# Editing a minibinder against a Lysobacter recombinase domain

The surface covered by this binder was a mostly helical face of a resolvase/invertase-type recombinase catalytic domain-containing protein from Lysobacter. It combined exposed hydrophobic side chains with neighboring loops and several basic residues.

Target sequence: MSAIREPLRVAVYCHTFSEDRDEVGFQRKVIMRTLERCTDPFPIITLYTDDGFCPDTQVRPDFQRMLLDAANGYLDCIAFCGWDHLSGVEKSRQMLSRFLKKHEVLPLECRVLEAVLVRLAA

Starting binder, 91 residues: MSEEELKELFEEAKRRLEELEESREGRDPEELETALEILFGRYVAAVEALMRDPSLYEEADRALDRIMELKDEVEEEIEERERRRRRRRRR

Predicted structure:
């Protein structure tokens, strides 16, 4: 009956170039499947999605909101299917990684992590 | 979104960084830190949209470096103020 570790607070981030419900759904399934395999207890999930529709002058508004939530201490991890979905430019990835590390938020690249888990289970 | 609209977002972010830096001493450090965090996210989000103009990409990288540097300095100021408050209580 001991207190098991508190569930991680995980942002699930999906990103597509255009409104594509099938691709968003696919990314979300990969991420959720990976989290189910990697975490105990199952985490507290907050969904963030940028699906190519950007009203007015906003660029990736959910990405920006997610980073602010990370900076405010509301998140332990950001989970995404592949780095190209989170940030496609190498230098911005480096700066983003510094930002997340400063706020103690772990980026989880689920496509890679799932592949590692499959190999370890063999 | 048009390339012109994306460039306007980038220029707006540049002006905002300049404003925050120029008004630094008159701002509450915690409010400044939040503003820098918002600006960081805006610049990172815009970088992929600016890939058509490599000179703006380099400018964006320099701005991101500066935002993180300023954020570090503000965080140190906040921590120093907290240490001073603790020392005064002990005396």
């Amino acid at each position: 009956m001991s207190a098991i570790r508190e569930p991680l607070r995980v942002a699930v981030y999906c990103h597509t170039f255009s409104e594509d419900r099938d691709e968003v759904g696919f990314q979300r399934k990969v991420i959720m499947r990976t989290l189910e395999r990697c975490t105990d207890p199952f985490p507290i999930i907050t969904l963030y999605t940028d699906d190519g529709f950007c009203p007015d002058t906003q660029v990736r508004p959910d990405f920006q909101r997610m980073l602010l939530d990370a900076a405010n201490g509301y998140l332990d991890c950001i989970a995404f299917c592949g780095w190209d979905h989170l940030s496609g430019v190498e230098k911005s990835r480096q700066m983003l990684s510094r930002f997340l590390k400063k706020h103690e938020v772990l980026p989880l690249e689920c496509r890679v992590l799932e592949a590692v888990l499959v190999r370890l289970a063999a | 979104m048009s390339e012109e609209e994306l460039k306007e977002l980038f220029e707006e972010a540049k002006r905002r960084l300049e404003e925050l830096e120029e008004s630094r001493e008159g701002r509450d450090p915690e409010e400044l830190e939040t503003a820098l965090e918002i600006l960081f996210g805006r610049y990172v989000a815009a970088v992929e949209a600016l890939m058509r103009d490599p000179s703006l990409y380099e400018e964006a990288d320099r701005a991101l470096d500066r935002i993180m540097e300023l954020k570090d300095e503000v965080e140190e100021e906040i921590e120093e103020r907290e240490r001073r408050r603790r020392r005064r209580r002990r005396r």

The hydrophobic patch included target F63, L67, L68, M95, L96 and F99. Target loops presented T57 to R60 and S87 to V89, while K91, R98 and K102 supplied positive charge. The binder met this face mainly with its second and third helices. Every structure and binding outcome here was computed, and none was measured.

## 1. Candidate with R42N and E75Q

Together, R42N and E75Q were computed to be strongly unfavorable. In the starting binder, R42 on helix 2 only grazed target Q64, and E75 on helix 3 formed a salt bridge with target K102. Both edits removed a charge, but the candidate could not be placed reliably on the target, so neither could be singled out. The starting design stayed.

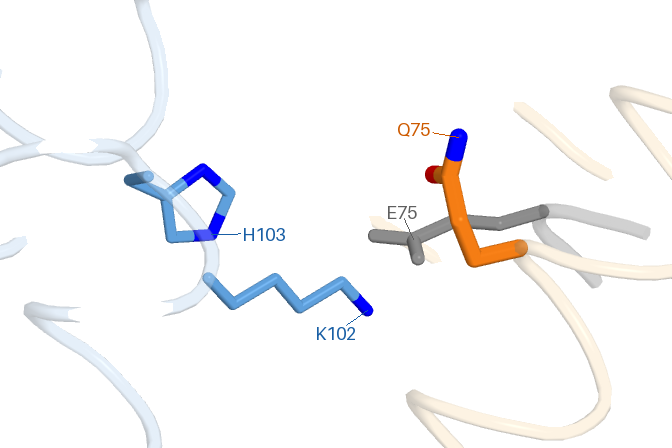
Binder edit E75Q near target K102 and H103, with the old side chain gray, the new one orange and target residues blue. These views use one predicted model apiece and draw its polar contacts as dashes; the text goes by what most predictions agree on, which may be fewer bonds.

## 2. Candidate with E37D and I67V

The pair E37D and I67V gave a predicted gain. On helix 2, E37 had rested against target A71 and F99, and the shorter aspartate kept only A71. Binder position 67, on helix 3, had no consistent target contact before or after. Elsewhere, binder D61 gained a salt bridge with target K91, and binder K71 reached target F99. The trimming may have let the helices settle better, though the credit could not be divided. Both edits were carried forward.

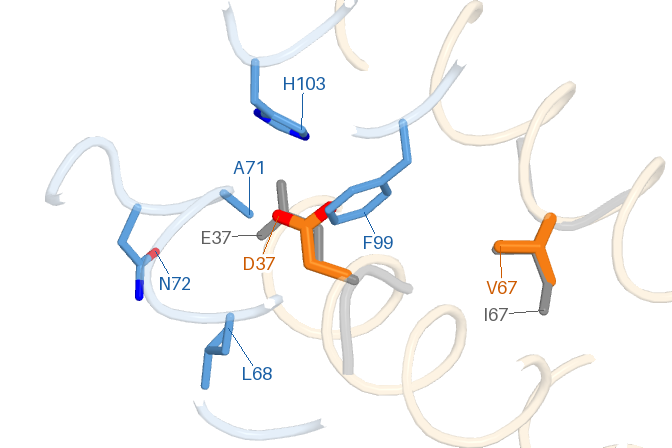
Binder edits E37D and I67V, with target L68, A71, N72, F99 and H103.

## 3. Candidate with A45F and K71S

With A45F and K71S, the candidate was expected to be a much weaker binder than the best design so far. Binder A45 on helix 2 had sat against target V59 and Q64, whereas phenylalanine met V59 and R60. On helix 3, serine gave up the lysine's contact with target F99 and hydrogen bond to H103, and merely brushed K102. Crowding at 45, lost contacts at 71, or both could have been responsible. Neither edit was kept.

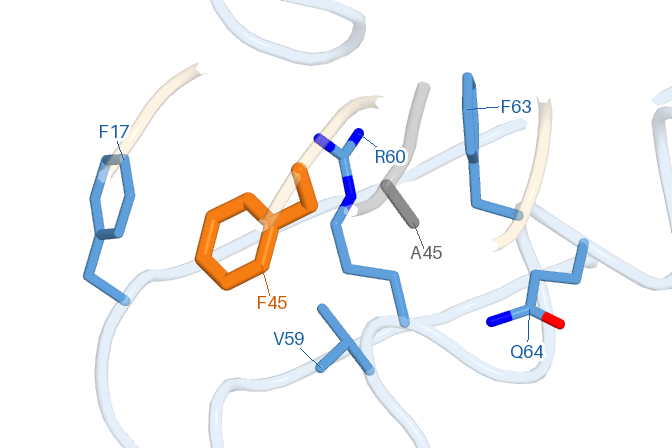
Binder edit A45F among target F17, V59, R60, F63 and Q64.

## 4. Candidate with A45S

A45S was predicted to be tolerated, with no clear change in affinity. Serine touched target V59 and Q64 just as alanine had. It apparently fitted the space, but its hydroxyl found no hydrogen-bond partner on the target in this pose. Alanine was retained.

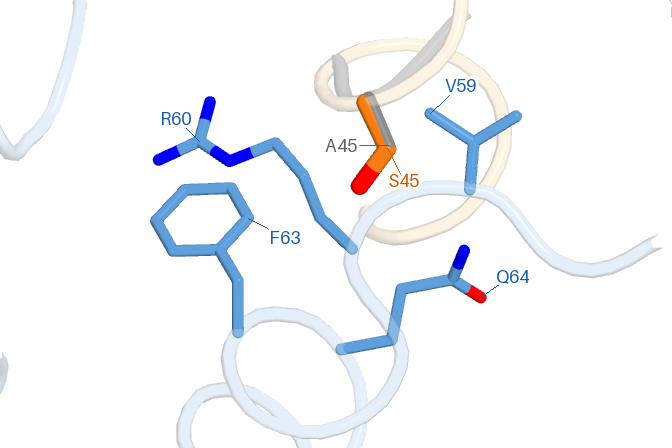
Binder edit A45S beside target V59, R60, F63 and Q64.

## 5. Candidate with A45P

A large predicted loss followed A45P. Alanine's contacts with target V59 and Q64 gave way to a model with no dependable binding arrangement. Proline lacks the backbone NH that a helix uses for hydrogen bonding, so it probably distorted helix 2 where it faced the target. The edit was dropped.

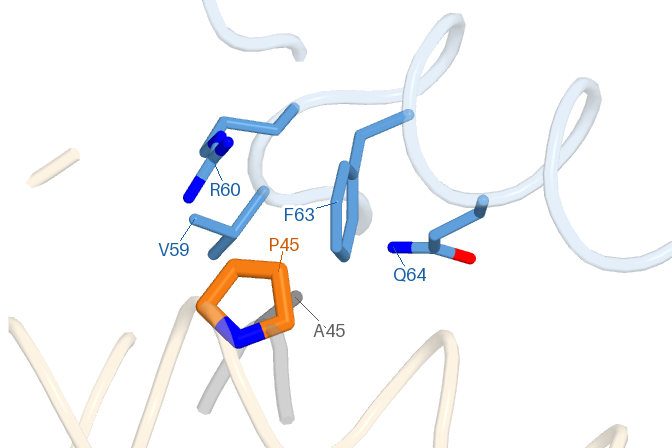
Binder edit A45P with target V59, R60, F63 and Q64.

## 6. Candidate with G41I

G41I was expected to enhance affinity. Glycine on helix 2 had hardly reached target F63, Q64 and L67, while isoleucine nestled against Q64, L67, L68 and F99. It likely filled an empty space over the hydrophobic patch, and it is also more at home in a helix than glycine.

The pose shifted as well. Binder E33 and D37 gained salt bridges with target K102, and D37 moved from target A71 to F99. Binder I38 and F40 let go of target L68 and L67, respectively, both now touched by the isoleucine. This became the best design so far.

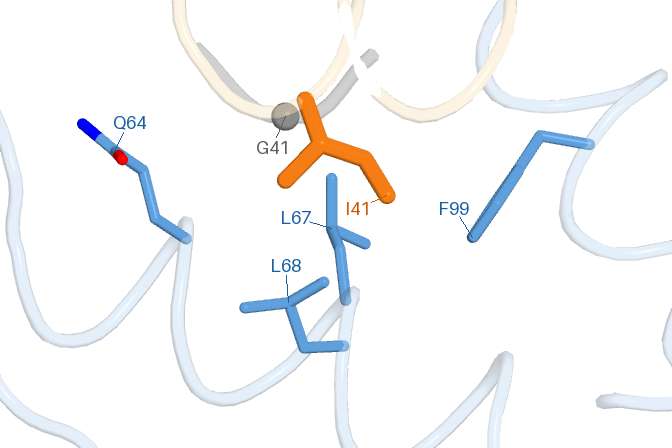
Binder edit G41I facing target Q64, L67, L68 and F99.

## 7. Candidate with R42Q

R42Q was predicted to be severely damaging. Arginine and glutamine alike only skimmed target Q64, and the small changes elsewhere did not explain the result. Since the earlier candidate containing R42N also fared badly, the arginine may have mattered for the binder's own structure or charge balance. R42 stayed.

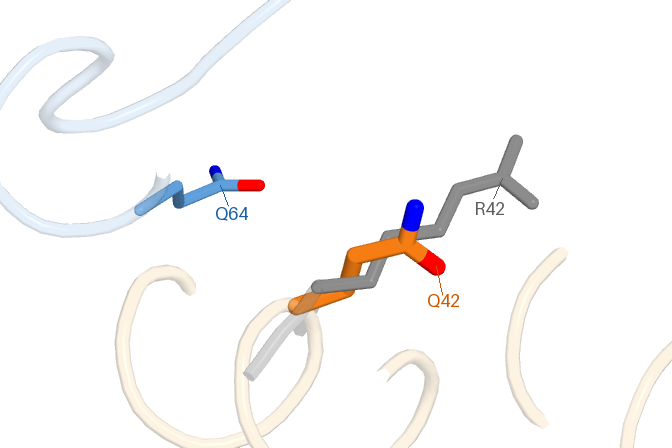
Binder edit R42Q next to target Q64.

## 8. Candidate with E48A

E48A was expected to reduce affinity sharply. From helix 2, the glutamate had formed a salt bridge with target R60 and hydrogen bonds to S87, S92 and the backbone of G88, while also lying against V89. Alanine merely touched R60. The pose moved, and binder E33 and D37 lost their salt bridges with target K102. The carboxylate appeared to anchor the binder to the target's loops, which a methyl group could not do. The edit was discarded.

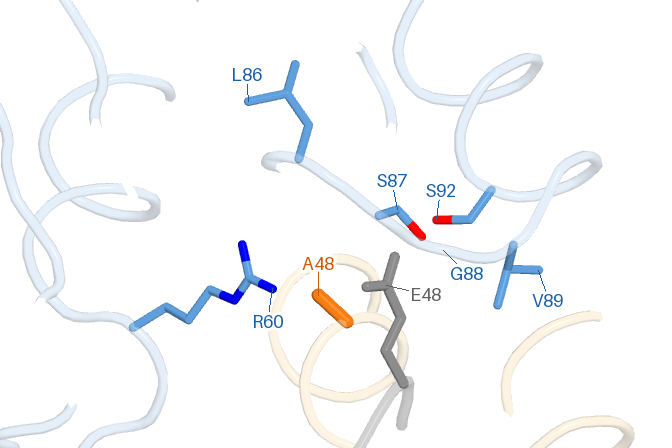
Binder edit E48A with target R60, L86, S87, G88, V89 and S92.

## 9. Candidate with E48L

E48L was computed to be highly unfavorable, and no trustworthy pose emerged. Leucine has roughly the bulk of glutamate, but it cannot pair with target R60 or accept hydrogen bonds from the loop around S87 and G88. Filling the space was evidently not enough, so E48 remained.

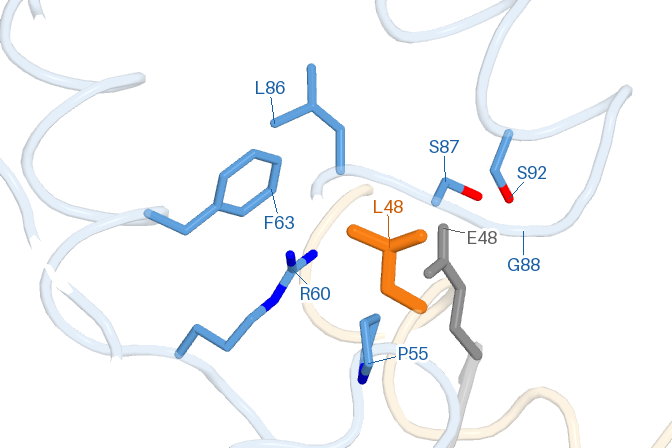
Binder edit E48L near target R60, F63, L86, S87, G88 and S92.

## 10. Candidate with M51E

M51E produced a predicted loss. Methionine on helix 2 had covered target V89, which glutamate scarcely contacted. The salt bridges from binder E33 and D37 to target K102 also disappeared. An exposed valine presumably favored a flexible, nonpolar neighbor over a charge that prefers water. Methionine was kept.

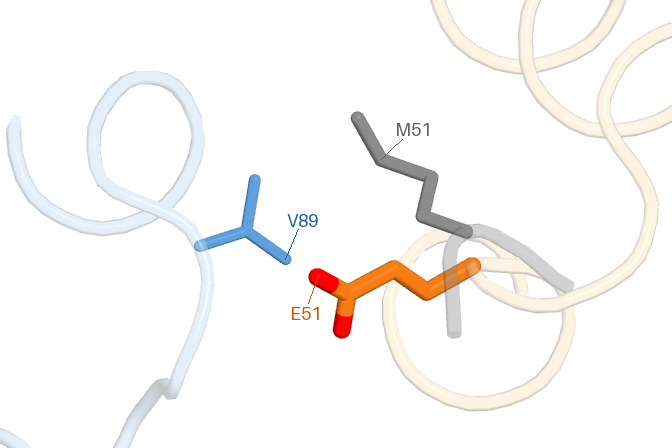
Binder edit M51E beside target V89.

## 11. Candidate with E48V

The E48V candidate was expected to be a far weaker binder. Its placement was too uncertain for new contacts to be read, but valine could not reproduce glutamate's polar links to target R60, S87, G88 and S92. Nonpolar side chains of differing size and shape had now all fared badly here, pointing to the carboxylate as the important feature. The best design so far was unchanged.

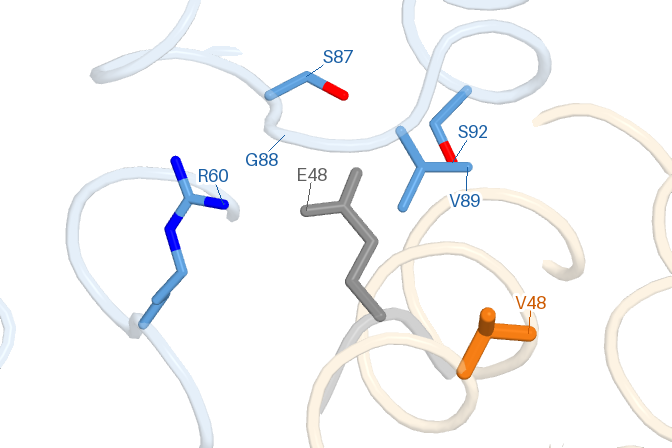
Binder edit E48V, with the variant laid onto the earlier design's pose, near target R60, S87, G88, V89 and S92.

## 12. Candidate with D72Y

For D72Y, the predicted loss was large. Aspartate on helix 3 had formed a salt bridge with target R98, while tyrosine found no lasting partner. Farther away, binder A45 lost target V59 and R60, and binder D37 lost its bridge to K102. The bulky ring may have disturbed how the binder sat, although the contacts did not show how. It was not adopted.

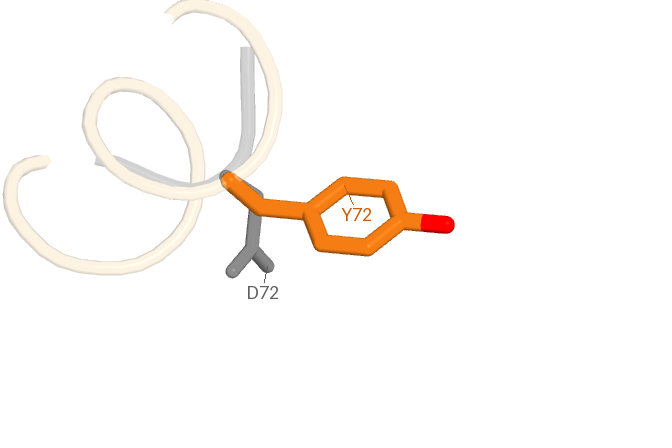
Binder edit D72Y, with the old binder laid onto the new pose and no target residue close enough to be drawn.

## 13. Candidate with A45S

A45S, now made in the design carrying I41, was predicted to be advantageous. Alanine in this pose lay against target V59 and R60. Serine preserved both contacts and added a hydrogen bond to R60, and the backbone of binder R42 gained one to target Q64.

The same edit had made no clear difference in candidate 4. The shift that accompanied G41I probably brought the hydroxyl within reach of a partner, which shows why a neutral edit can be worth revisiting after a pose changes. S45 joined the best design so far.

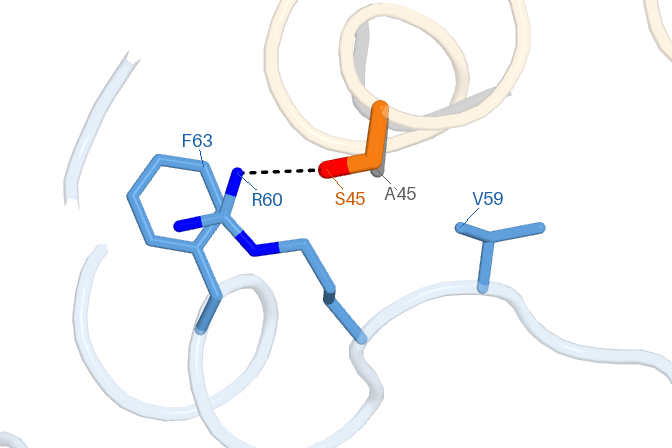
Binder edit A45S with target V59, R60 and F63.

## 14. Candidate with V44I and L64M

Combining V44I and L64M was computed to be unfavorable. On helix 2, V44 had been only loosely near target F63 and S92, and isoleucine made firmer contact with S92. On helix 3, methionine traded leucine's contact with target K91 for M95. The pose shifted, pulling binder M1 off target T57 and Q58. The altered side chains may have nudged the binder from a better fit, but their effects could not be separated here. Both were dropped.

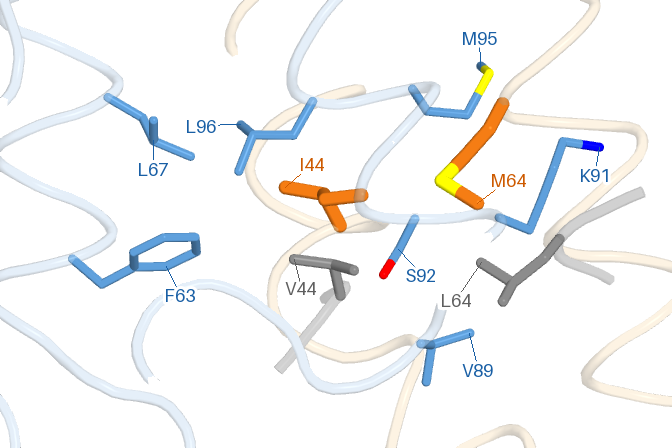
Binder edits V44I and L64M among target F63, L67, V89, K91, S92, M95 and L96.

## 15. Candidate with L64M

On its own, L64M was predicted to be very damaging. Methionine kept the contact with target K91 and added S92 and M95, so touching more of the target did not mean a better outcome. Binder M68 lost target K91, and binder K71 came close to the like-charged target K102. That repulsion might have contributed, but the contacts gave no firm explanation. Leucine stayed.

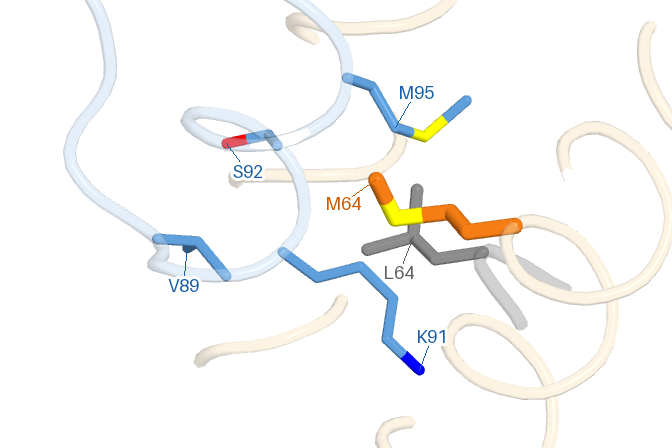
Binder edit L64M near target V89, K91, S92 and M95.

## 16. Candidate with D72S

D72S left predicted affinity about where it was. The salt bridge with target R98 was replaced by a glancing contact. That bridge therefore seemed dispensable, and the result for D72Y more likely reflected the tyrosine than the missing charge. With no gain on offer, D72 was retained.

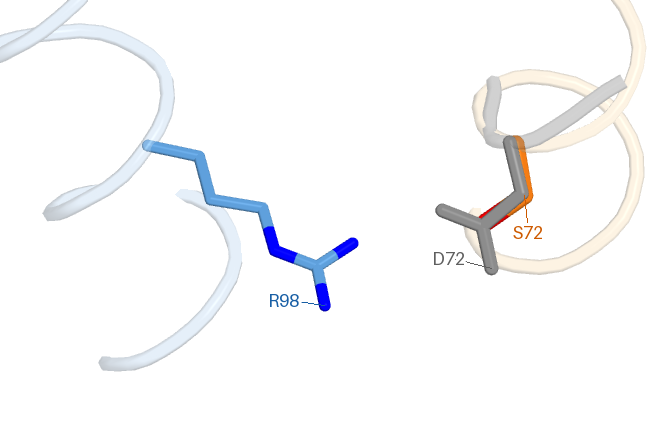
Binder edit D72S beside target R98.

## 17. Candidate with M68L

M68L was predicted to be tolerated, without a clear benefit. Methionine on helix 3 had leaned on target K91 and M95, and leucine did likewise while adding Q94. Either nonpolar side chain seemed able to cover this spot, and the best design so far kept M68.

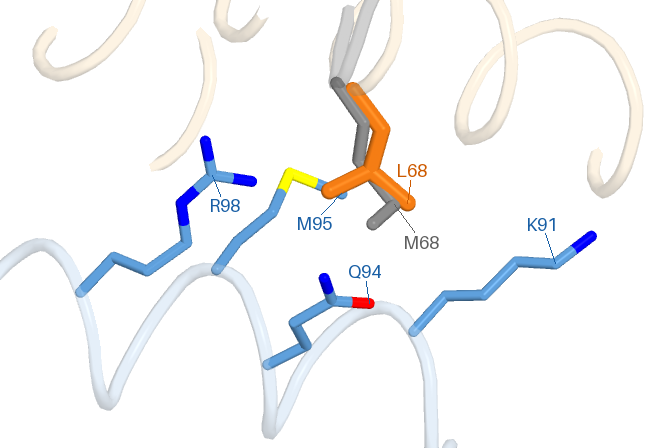
Binder edit M68L with target K91, Q94, M95 and R98.

## 18. Candidate with L64M and K71I

Pairing L64M with K71I brought neither a predicted gain nor a predicted loss. Binder position 64 switched from target K91 to M95. Binder K71 had been at the fringe of target M95 and R98, whereas isoleucine rested against K102.

Because L64M alone had been so costly in the model, K71I appeared to compensate, perhaps by removing the positive charge that had approached target K102. It was never tried alone, and neither edit was carried forward.

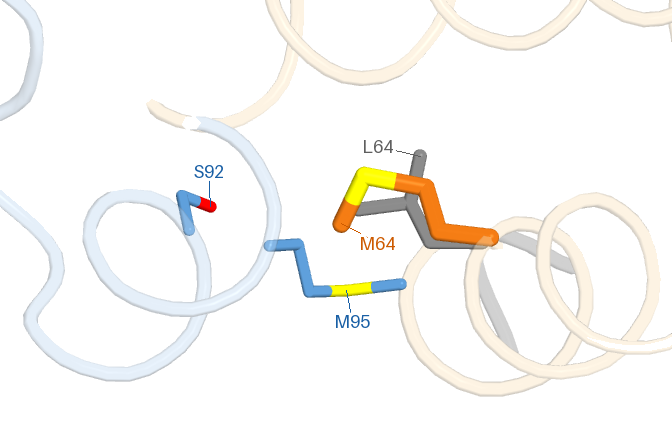
Binder edit L64M, with the old binder laid onto the new pose, near target S92 and M95.

## 19. Candidate with E33D

E33D was computed to be roughly neutral. The shorter acid on helix 2 kept the salt bridge with target K102 but no longer lay along its side chain. Charge seemed to matter more than length here. E33 stayed.

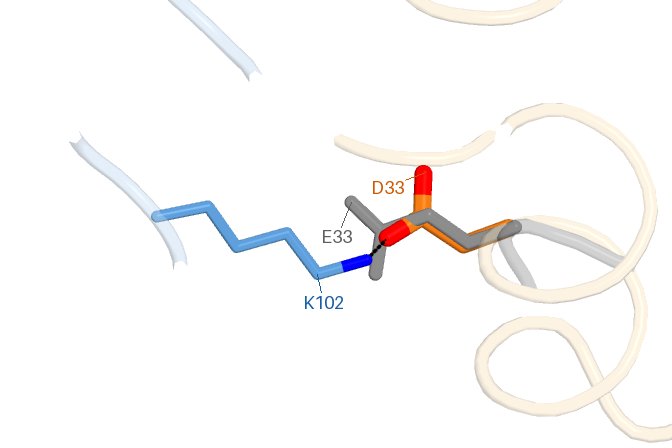
Binder edit E33D next to target K102.

## The final design and what this target wants

The best design overall was candidate 13, carrying E37D, G41I, A45S and I67V. It was expected to be a much stronger binder than the start, and its interface was modelled with confidence.

Final sequence: MSEEELKELFEEAKRRLEELEESREGRDPEELETALDILFIRYVSAVEALMRDPSLYEEADRALDRVMELKDEVEEEIEERERRRRRRRRR

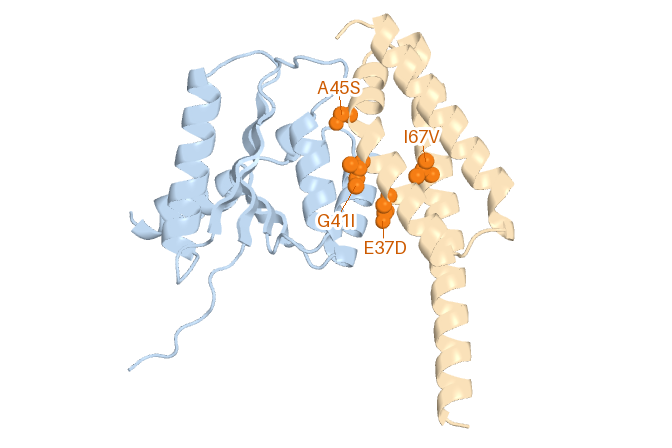
The final complex, with the target pale blue, the binder pale orange and side chains that differ from the start as orange spheres.

The predictions favored a hydrophobic center with well-placed polar groups around it. Binder I41 covered target L67, L68 and F99, alongside F40 against M95 and L96. Binder M51 provided nonpolar cover for target V89. On helix 3, leucine was the safer choice at 64, while methionine or leucine served at 68.

At the target's loops, the predictions favored glutamate at binder position 48, which in the final model hydrogen-bonded to target S87, S92 and the G88 backbone. Position 45 suited a small residue, preferably serine once it could reach target R60. Binder acids faced the basic rim, with E33 and D37 at target K102, D61 and D65 at K91, and D72 and E75 at R98, although the charge at 72 appeared optional.

The changes to avoid, by these predictions, were nonpolar residues at binder position 48, proline at 45, glutamate at 51, tyrosine at 72, and L64M on its own. Binder R42 was also best left in place, even though its side chain showed little contact with the target.